Engineer: The site on Protein AfaD is made largely of strands, where backbone groups that need hydrogen-bond partners lie among greasy side chains and charged ones. A binder has to suit all three at once, and ours is a 94-residue minibinder.

The target sequence is: MNGSIRKMMRVTCGMLLMVMSGVSQAAELHLESRGGSGTQLRDGAKVATGRIICREAHTGFHVWMNERQVDGRAERYVVQSKDGRHELRVRTGGDGWSPVKGEGGKGVSRPGQEEQVFFDVMADGNQDIAPGEYRFSVGGACVVPQE

The starting binder is: QRRGSFPARLVLRADPDGSLRALYVNGRLLAPDEAAYEAARERVVAEFRRAVGRPGTVVVVPAPAEPTEASLERYEALLDELDRIADEEERRRQ

Analyst: Every structure and binding effect discussed here is computed, and none is measured in a laboratory. In the starting model, the binder's second strand pairs with the backbone of target Gly132, Tyr134, Phe136 and Val138. Its third strand meets target Leu29 and Leu31, and its second helix forms salt bridges with target Lys82 and Arg135.

Engineer: What does L10E/D83E do to that binder?

Analyst: Predicted binding is far weaker. Binder Leu10, in the second strand, lies against target Phe136, while Asp83, in the binder's second helix, pairs with target Arg135. The mutant has no reliable placement, so its contacts cannot explain the loss, and neither swap can be blamed alone.

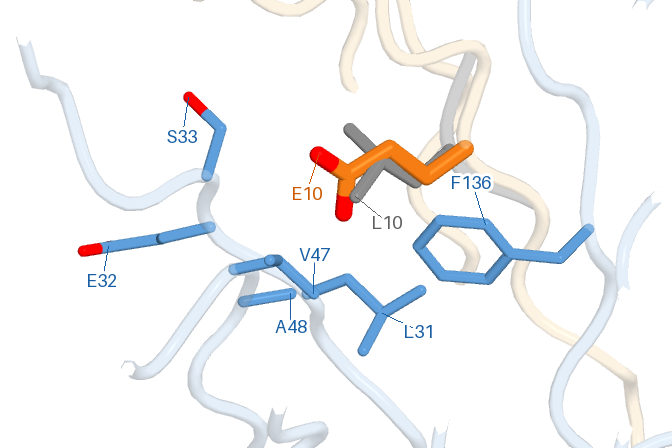
Binder swap L10E near target Leu31, Val47 and Phe136, with the old side chain gray, the new one orange and target residues blue. Throughout, dashed lines are the polar contacts of just the one model drawn; the text counts only contacts that most of the models share.

Engineer: And L10Q by itself?

Analyst: Predicted affinity is about the same. Binder Gln10 keeps leucine's backbone bond and packing with target Phe136 and adds a hydrogen bond to the backbone of target Val47. The position seems able to take a polar side chain, but the starting design remains the running best.

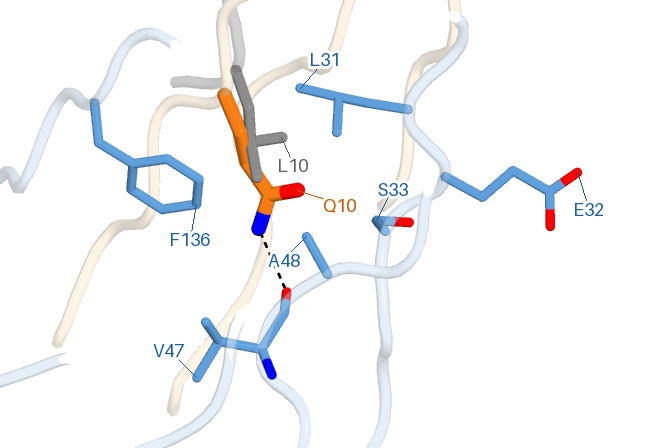
Binder swap L10Q near target Val47, Ala48 and Phe136.

Engineer: What about A8L/L12F, both in the second strand?

Analyst: The modelled interface deteriorates. Binder Ala8 nestles against target Leu29 and Leu31, and binder Leu12 against target Phe136. Larger side chains might crowd the paired strands, though the model cannot place this mutant well enough to show it.

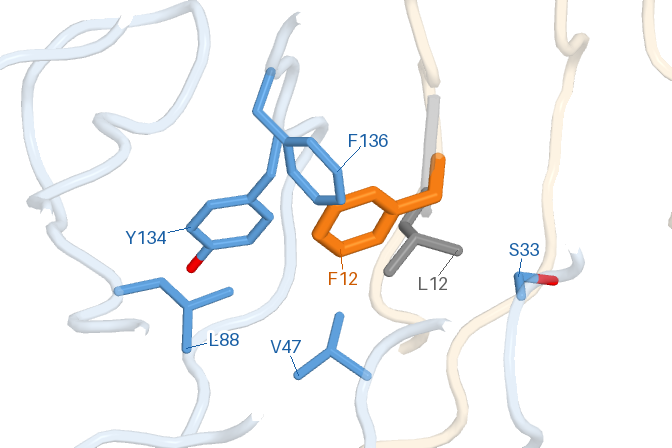
Binder swap L12F near target Val47, Tyr134 and Phe136.

Engineer: How does E69D fare?

Analyst: Computed binding is essentially unchanged. This position in the binder's second helix has no lasting contact with the target as either glutamate or the shorter aspartate. The swap is not kept.

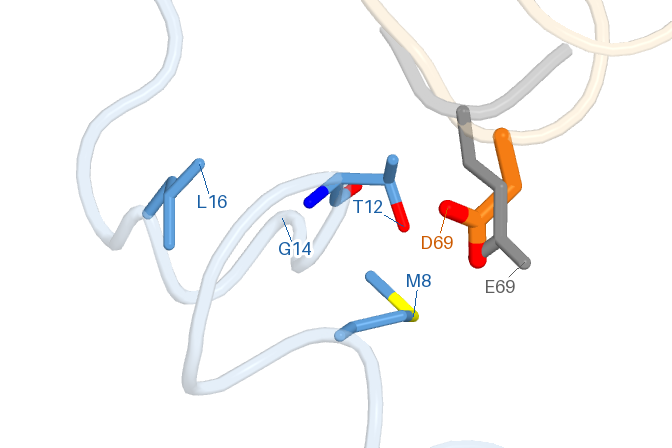
Binder swap E69D with target Met8, Thr12, Gly14 and Leu16.

Engineer: What happens with R9S/L12K in the second strand?

Analyst: Predicted affinity holds roughly level, and neither swap is kept. Binder Ser9 still touches target Arg135, without the adjacent positive charge of arginine. Binder Lys12 retains leucine's backbone bond to target Tyr134 and contact with Phe136, and adds hydrogen bonds to target Ser33 and the backbones of Arg34 and Val47. Lysine's hydrocarbon stem may stand in for leucine while its tip reaches polar partners.

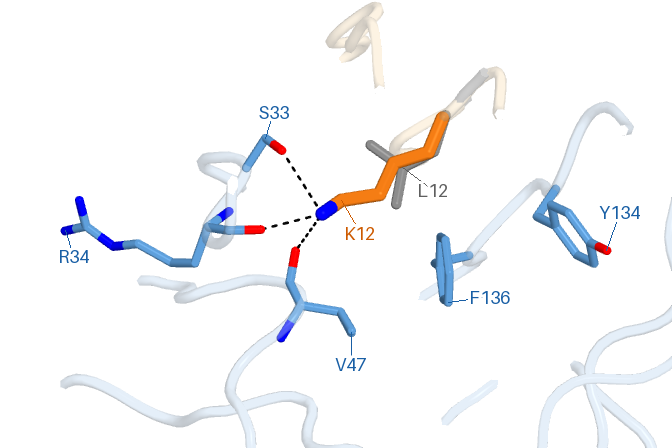
Binder swap L12K near target Ser33, Arg34, Val47 and Phe136.

Engineer: And F6K/G27A?

Analyst: By the model, this mutant is far less likely to bind. Binder Phe6, in a loop, only grazes target Leu29, and binder Gly27, in the third strand, grazes target Leu29 and His30. Such light contacts do not explain the drop, and the mutant's position is uncertain.

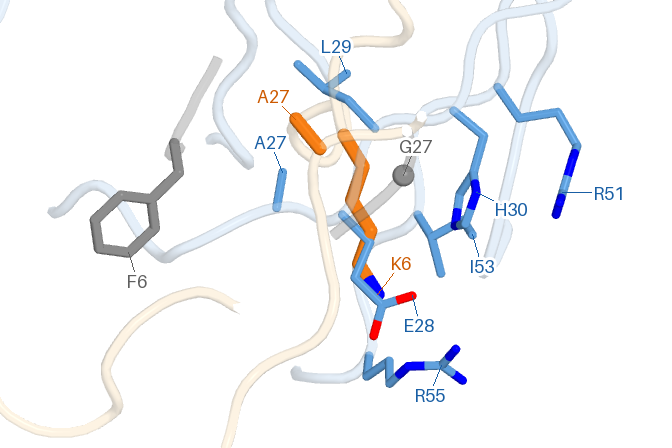
Binder swaps G27A and F6K, laid onto the earlier design's pose, near target Glu28, Leu29 and His30.

Engineer: What comes of R3Y/L10V/D83F?

Analyst: Computed binding goes down sharply, with no dependable bound arrangement. Binder Arg3, in the first strand, only brushes target Trp64, while binder Leu10 rests on target Phe136. Phenylalanine cannot replace the salt bridge from binder Asp83 to target Arg135, which may contribute, but the three effects cannot be separated.

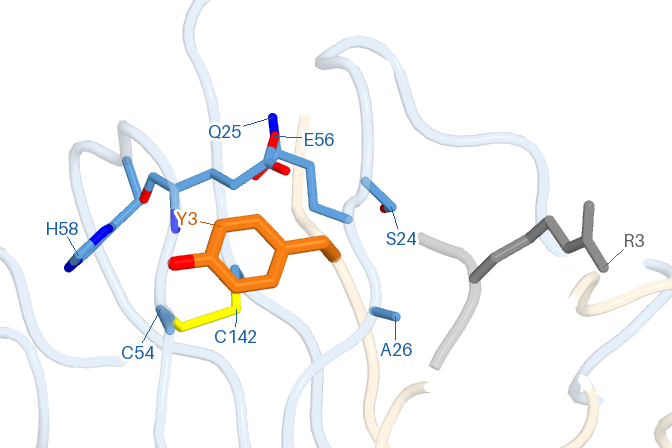
Binder swap R3Y, laid onto the earlier design's pose, near target Gln25, Glu56 and Cys142.

Engineer: How about A8R/L23Q?

Analyst: Predicted binding is weaker. Binder Ala8 faces the greasy target Leu29 and Leu31, and binder Leu23, in the third strand, touches target Glu133. The new contacts are unresolved. Both mutants that enlarge Ala8 lose ground, suggesting limited room there, although each carries another swap.

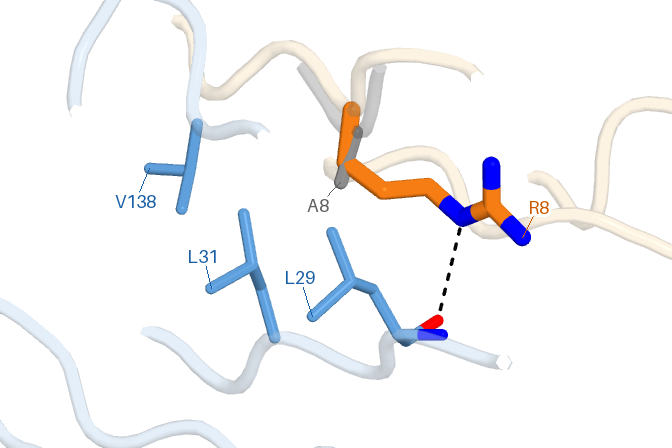
Binder swap A8R near target Leu29, Leu31 and Val138.

Engineer: What does the model make of Q1K/L10F/R13E?

Analyst: The modelled interface deteriorates severely, and no clear pose emerges. Binder Gln1, at the chain's tip, has no steady partner, binder Leu10 meets target Phe136, and binder Arg13, in the second strand, forms a salt bridge with target Glu133. Reversing that charge could turn attraction into repulsion, though the bulkier ring at position 10 may also matter.

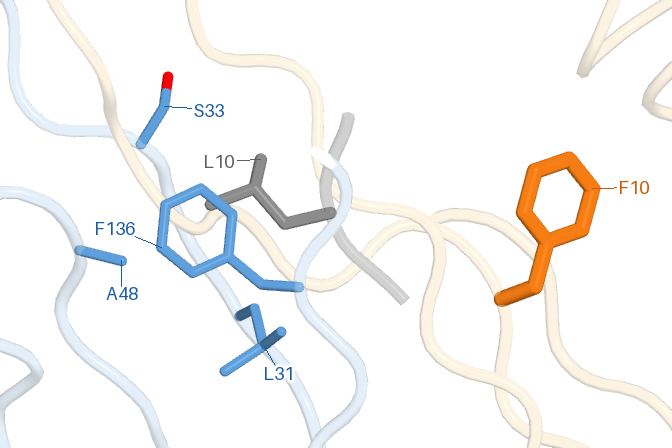
Binder swap L10F, laid onto the earlier design's pose, near target Leu31, Ser33 and Phe136.

Engineer: And F6L alone?

Analyst: Predicted affinity decreases, so the start is still the running best. Binder Phe6 makes only glancing contact with target Leu29, and the leucine mutant cannot be placed with confidence. The ring may help shape the binder's loop, but the contacts offer no explanation.

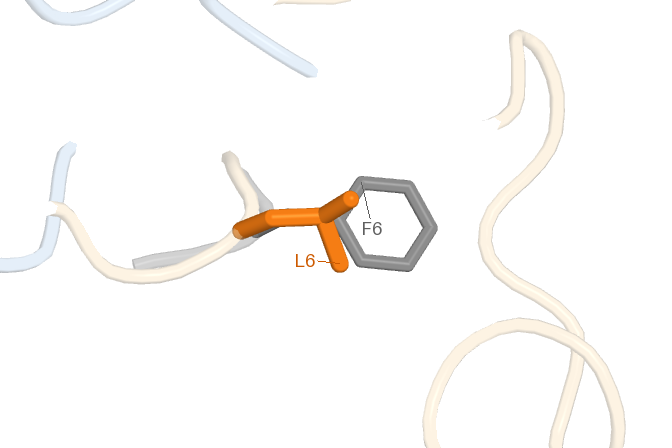
Binder swap F6L, with no target residue close enough to be drawn.

Engineer: What about P67F/D83E?

Analyst: The modelled interface improves, and this becomes the running best. In a binder loop, Phe67 brushes target Ser24, where proline has no steady contact. Binder Glu83 preserves the salt bridge to target Arg135, binder Asp80 now joins it, and binder Leu10 gains contact with target Leu31. Acidic partners suit that arginine, but either swap could be responsible.

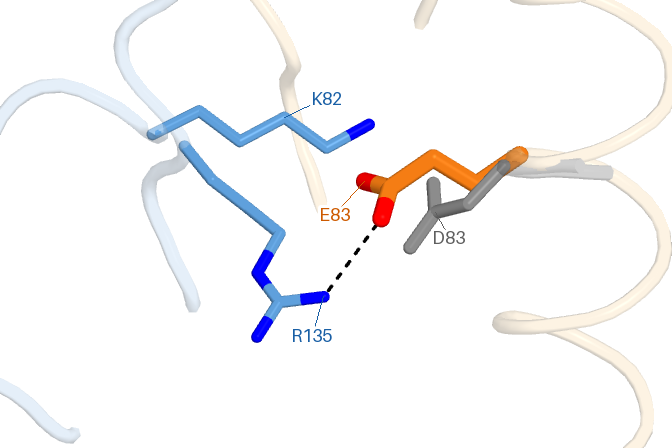
Binder swap D83E near target Lys82 and Arg135.

Engineer: On that background, what does G27S do?

Analyst: Predicted binding is stronger, and the swap is carried forward. Where binder Gly27 hardly reaches target Leu29, Ser27 hydrogen-bonds with that residue's backbone and with target His30. Serine is less flexible than glycine and may steady the third strand for pairing. Some packing is lost, including that of binder Arg28 against target Glu28.

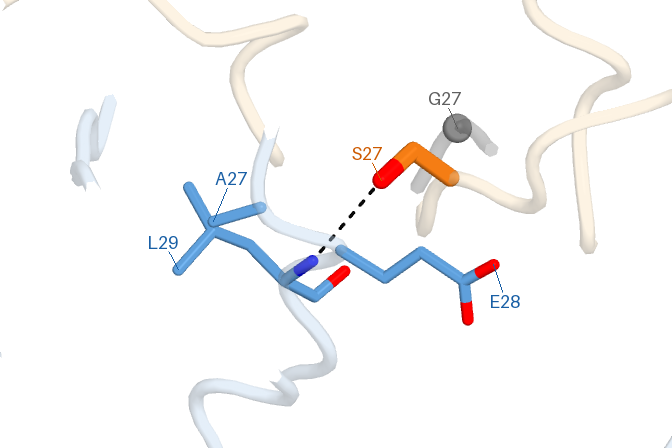
Binder swap G27S near target Ala27, Glu28 and Leu29.

Engineer: And R28A, next door?

Analyst: Predicted affinity increases greatly, giving a new running best. Binder Arg28 by now only skims target Glu28, whereas Ala28 makes a backbone hydrogen bond with target Leu29. Binder Val11 and Glu83 also settle against target Arg135, and binder Leu23 against target Glu133. Arginine makes the same backbone bond in the starting design, so the gain may come from shedding a long, underused side chain and letting the strands seat better.

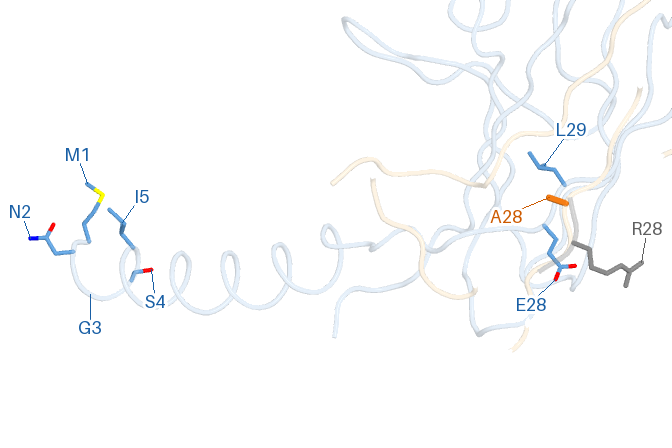
Binder swap R28A near target Glu28 and Leu29.

Engineer: How does G4V/L10E/N26Y turn out?

Analyst: Computed binding goes up, and all three swaps join the running best. In the first strand, binder Val4 turns glycine's faint contacts into packing against target Trp64 and a backbone bond with target Ala27. Binder Arg2 gains contact with target Trp64 and Ala141, though binder Ala28 loses its backbone bond. Binder Glu10 keeps its hold on target Phe136, and binder Tyr26, in the third strand, has no stable partner where asparagine grazes target Leu31.

A better seated first strand is a plausible cause, but no mutant isolates it. Binder Glu10 and Glu83 are now both present, so their poor showing together on the starting design appears to depend on the surrounding sequence.

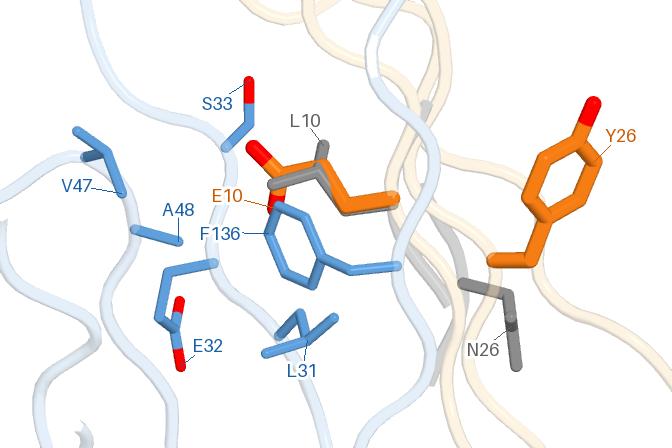
Binder swaps L10E and N26Y near target Leu31, Ser33 and Phe136.

Engineer: What is the effect of R13T?

Analyst: The binder is far less likely to bind, by the model. Threonine is short and neutral, so it cannot reproduce the salt bridge from binder Arg13 to target Glu133, and no trustworthy pose remains. As a lone swap, it suggests that this charge pair matters a great deal.

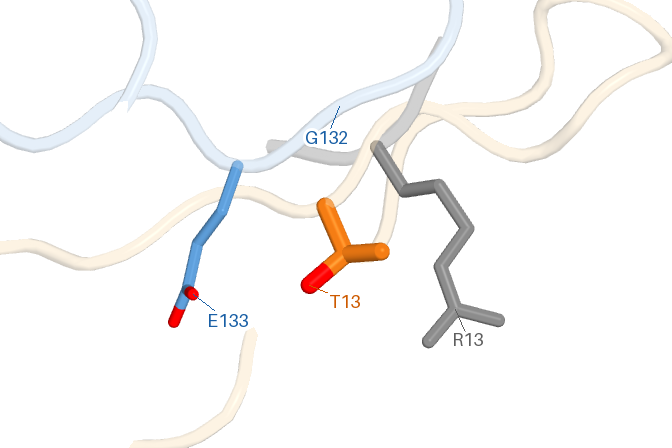
Binder swap R13T near target Gly132 and Glu133.

Engineer: And L30E, in the third strand?

Analyst: Predicted affinity decreases steeply. Binder Leu30 lies across target Gln25, Ala26 and Glu28. Glu30 keeps only the Gln25 packing and puts its negative charge beside target Glu28, while binder Arg3 loses its contacts with target Gln25 and Ala27. Repulsion probably unsettles this patch, and new backbone bonds elsewhere do not compensate.

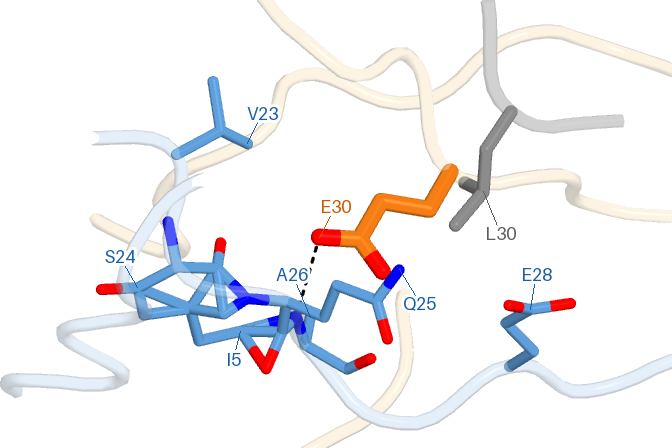
Binder swap L30E near target Gln25, Ala26 and Glu28.

Engineer: What about V11A, in the second strand?

Analyst: Predicted binding stays much the same, and the swap is not kept. Binder Val11 touches target Glu133 and Arg135, while alanine reaches only Glu133. That loss may be offset as binder Asp87 gains a salt bridge to target Arg135 and binder Arg9 no longer sits close to that like charge.

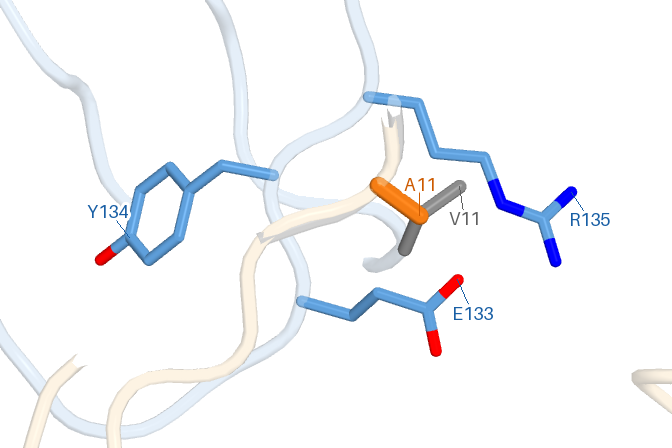
Binder swap V11A near target Glu133, Tyr134 and Arg135.

Engineer: How does R3Y/L20W/A28V compare?

Analyst: Computed binding goes down. Binder Tyr3 keeps the backbone bond to target Cys142, but lacks arginine's salt bridge to target Glu56 and hydrogen bond to the Gln25 backbone. In the third strand, binder Trp20 pairs with target Gly36 where leucine pairs with Ser37, and binder Gly18 loses its backbone pairing with target Thr39. Binder Val28 gains hydrogen bonds to target Leu29 and His30. The lost charge pair or shifted pairing may outweigh those gains.

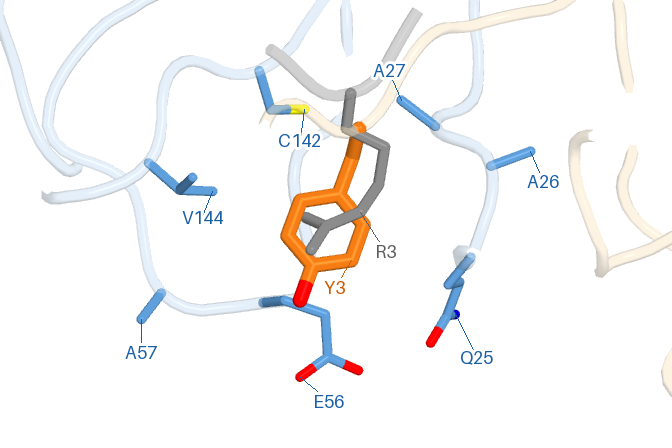
Binder swap R3Y near target Gln25, Glu56, Cys142 and Val144.

Engineer: Which design comes out best overall?

Analyst: The one carrying G4V/L10E/N26Y/G27S/R28A/P67F/D83E. Its predicted binding is far stronger than the start's, and its interface is modelled with confidence.

Its sequence is: QRRVSFPAREVLRADPDGSLRALYVYSALLAPDEAAYEAARERVVAEFRRAVGRPGTVVVVPAPAEFTEASLERYEALLDELERIADEEERRRQ

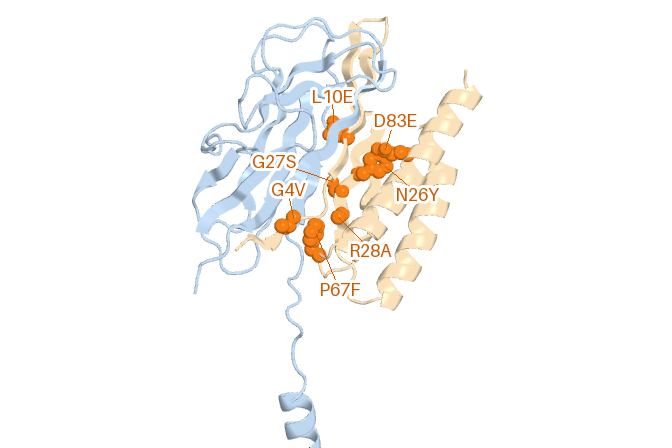
The whole final complex, with the target pale blue, the binder pale orange and side chains that differ from the start as orange spheres.

Engineer: So what does this target want from a binder?

Analyst: The predictions favor extended backbone pairing, with binder positions 8, 10, 12 and 14 running along target Val138 to Gly132, and binder positions 1, 3 and 5 along target Val144 to Gly140. They also favor complementary charges: most clearly binder Arg13 opposite target Glu133 and, less certainly, binder Arg3 opposite target Glu56 and an acid at 83 opposite target Arg135.

Elsewhere on the binder, they favor serine at 27, alanine at 28, leucine at 30 and phenylalanine at 6. Valine at 4 against target Trp64 and a small residue at 8 also look suitable, though that evidence comes from combined swaps. Binder positions 10 and 12 can accept long polar side chains that still lie against target Phe136, depending on context. The predictions argue against removing binder Arg13, placing an acid at 30 beside target Glu28, replacing binder Phe6 and, more tentatively, adding bulk at position 8.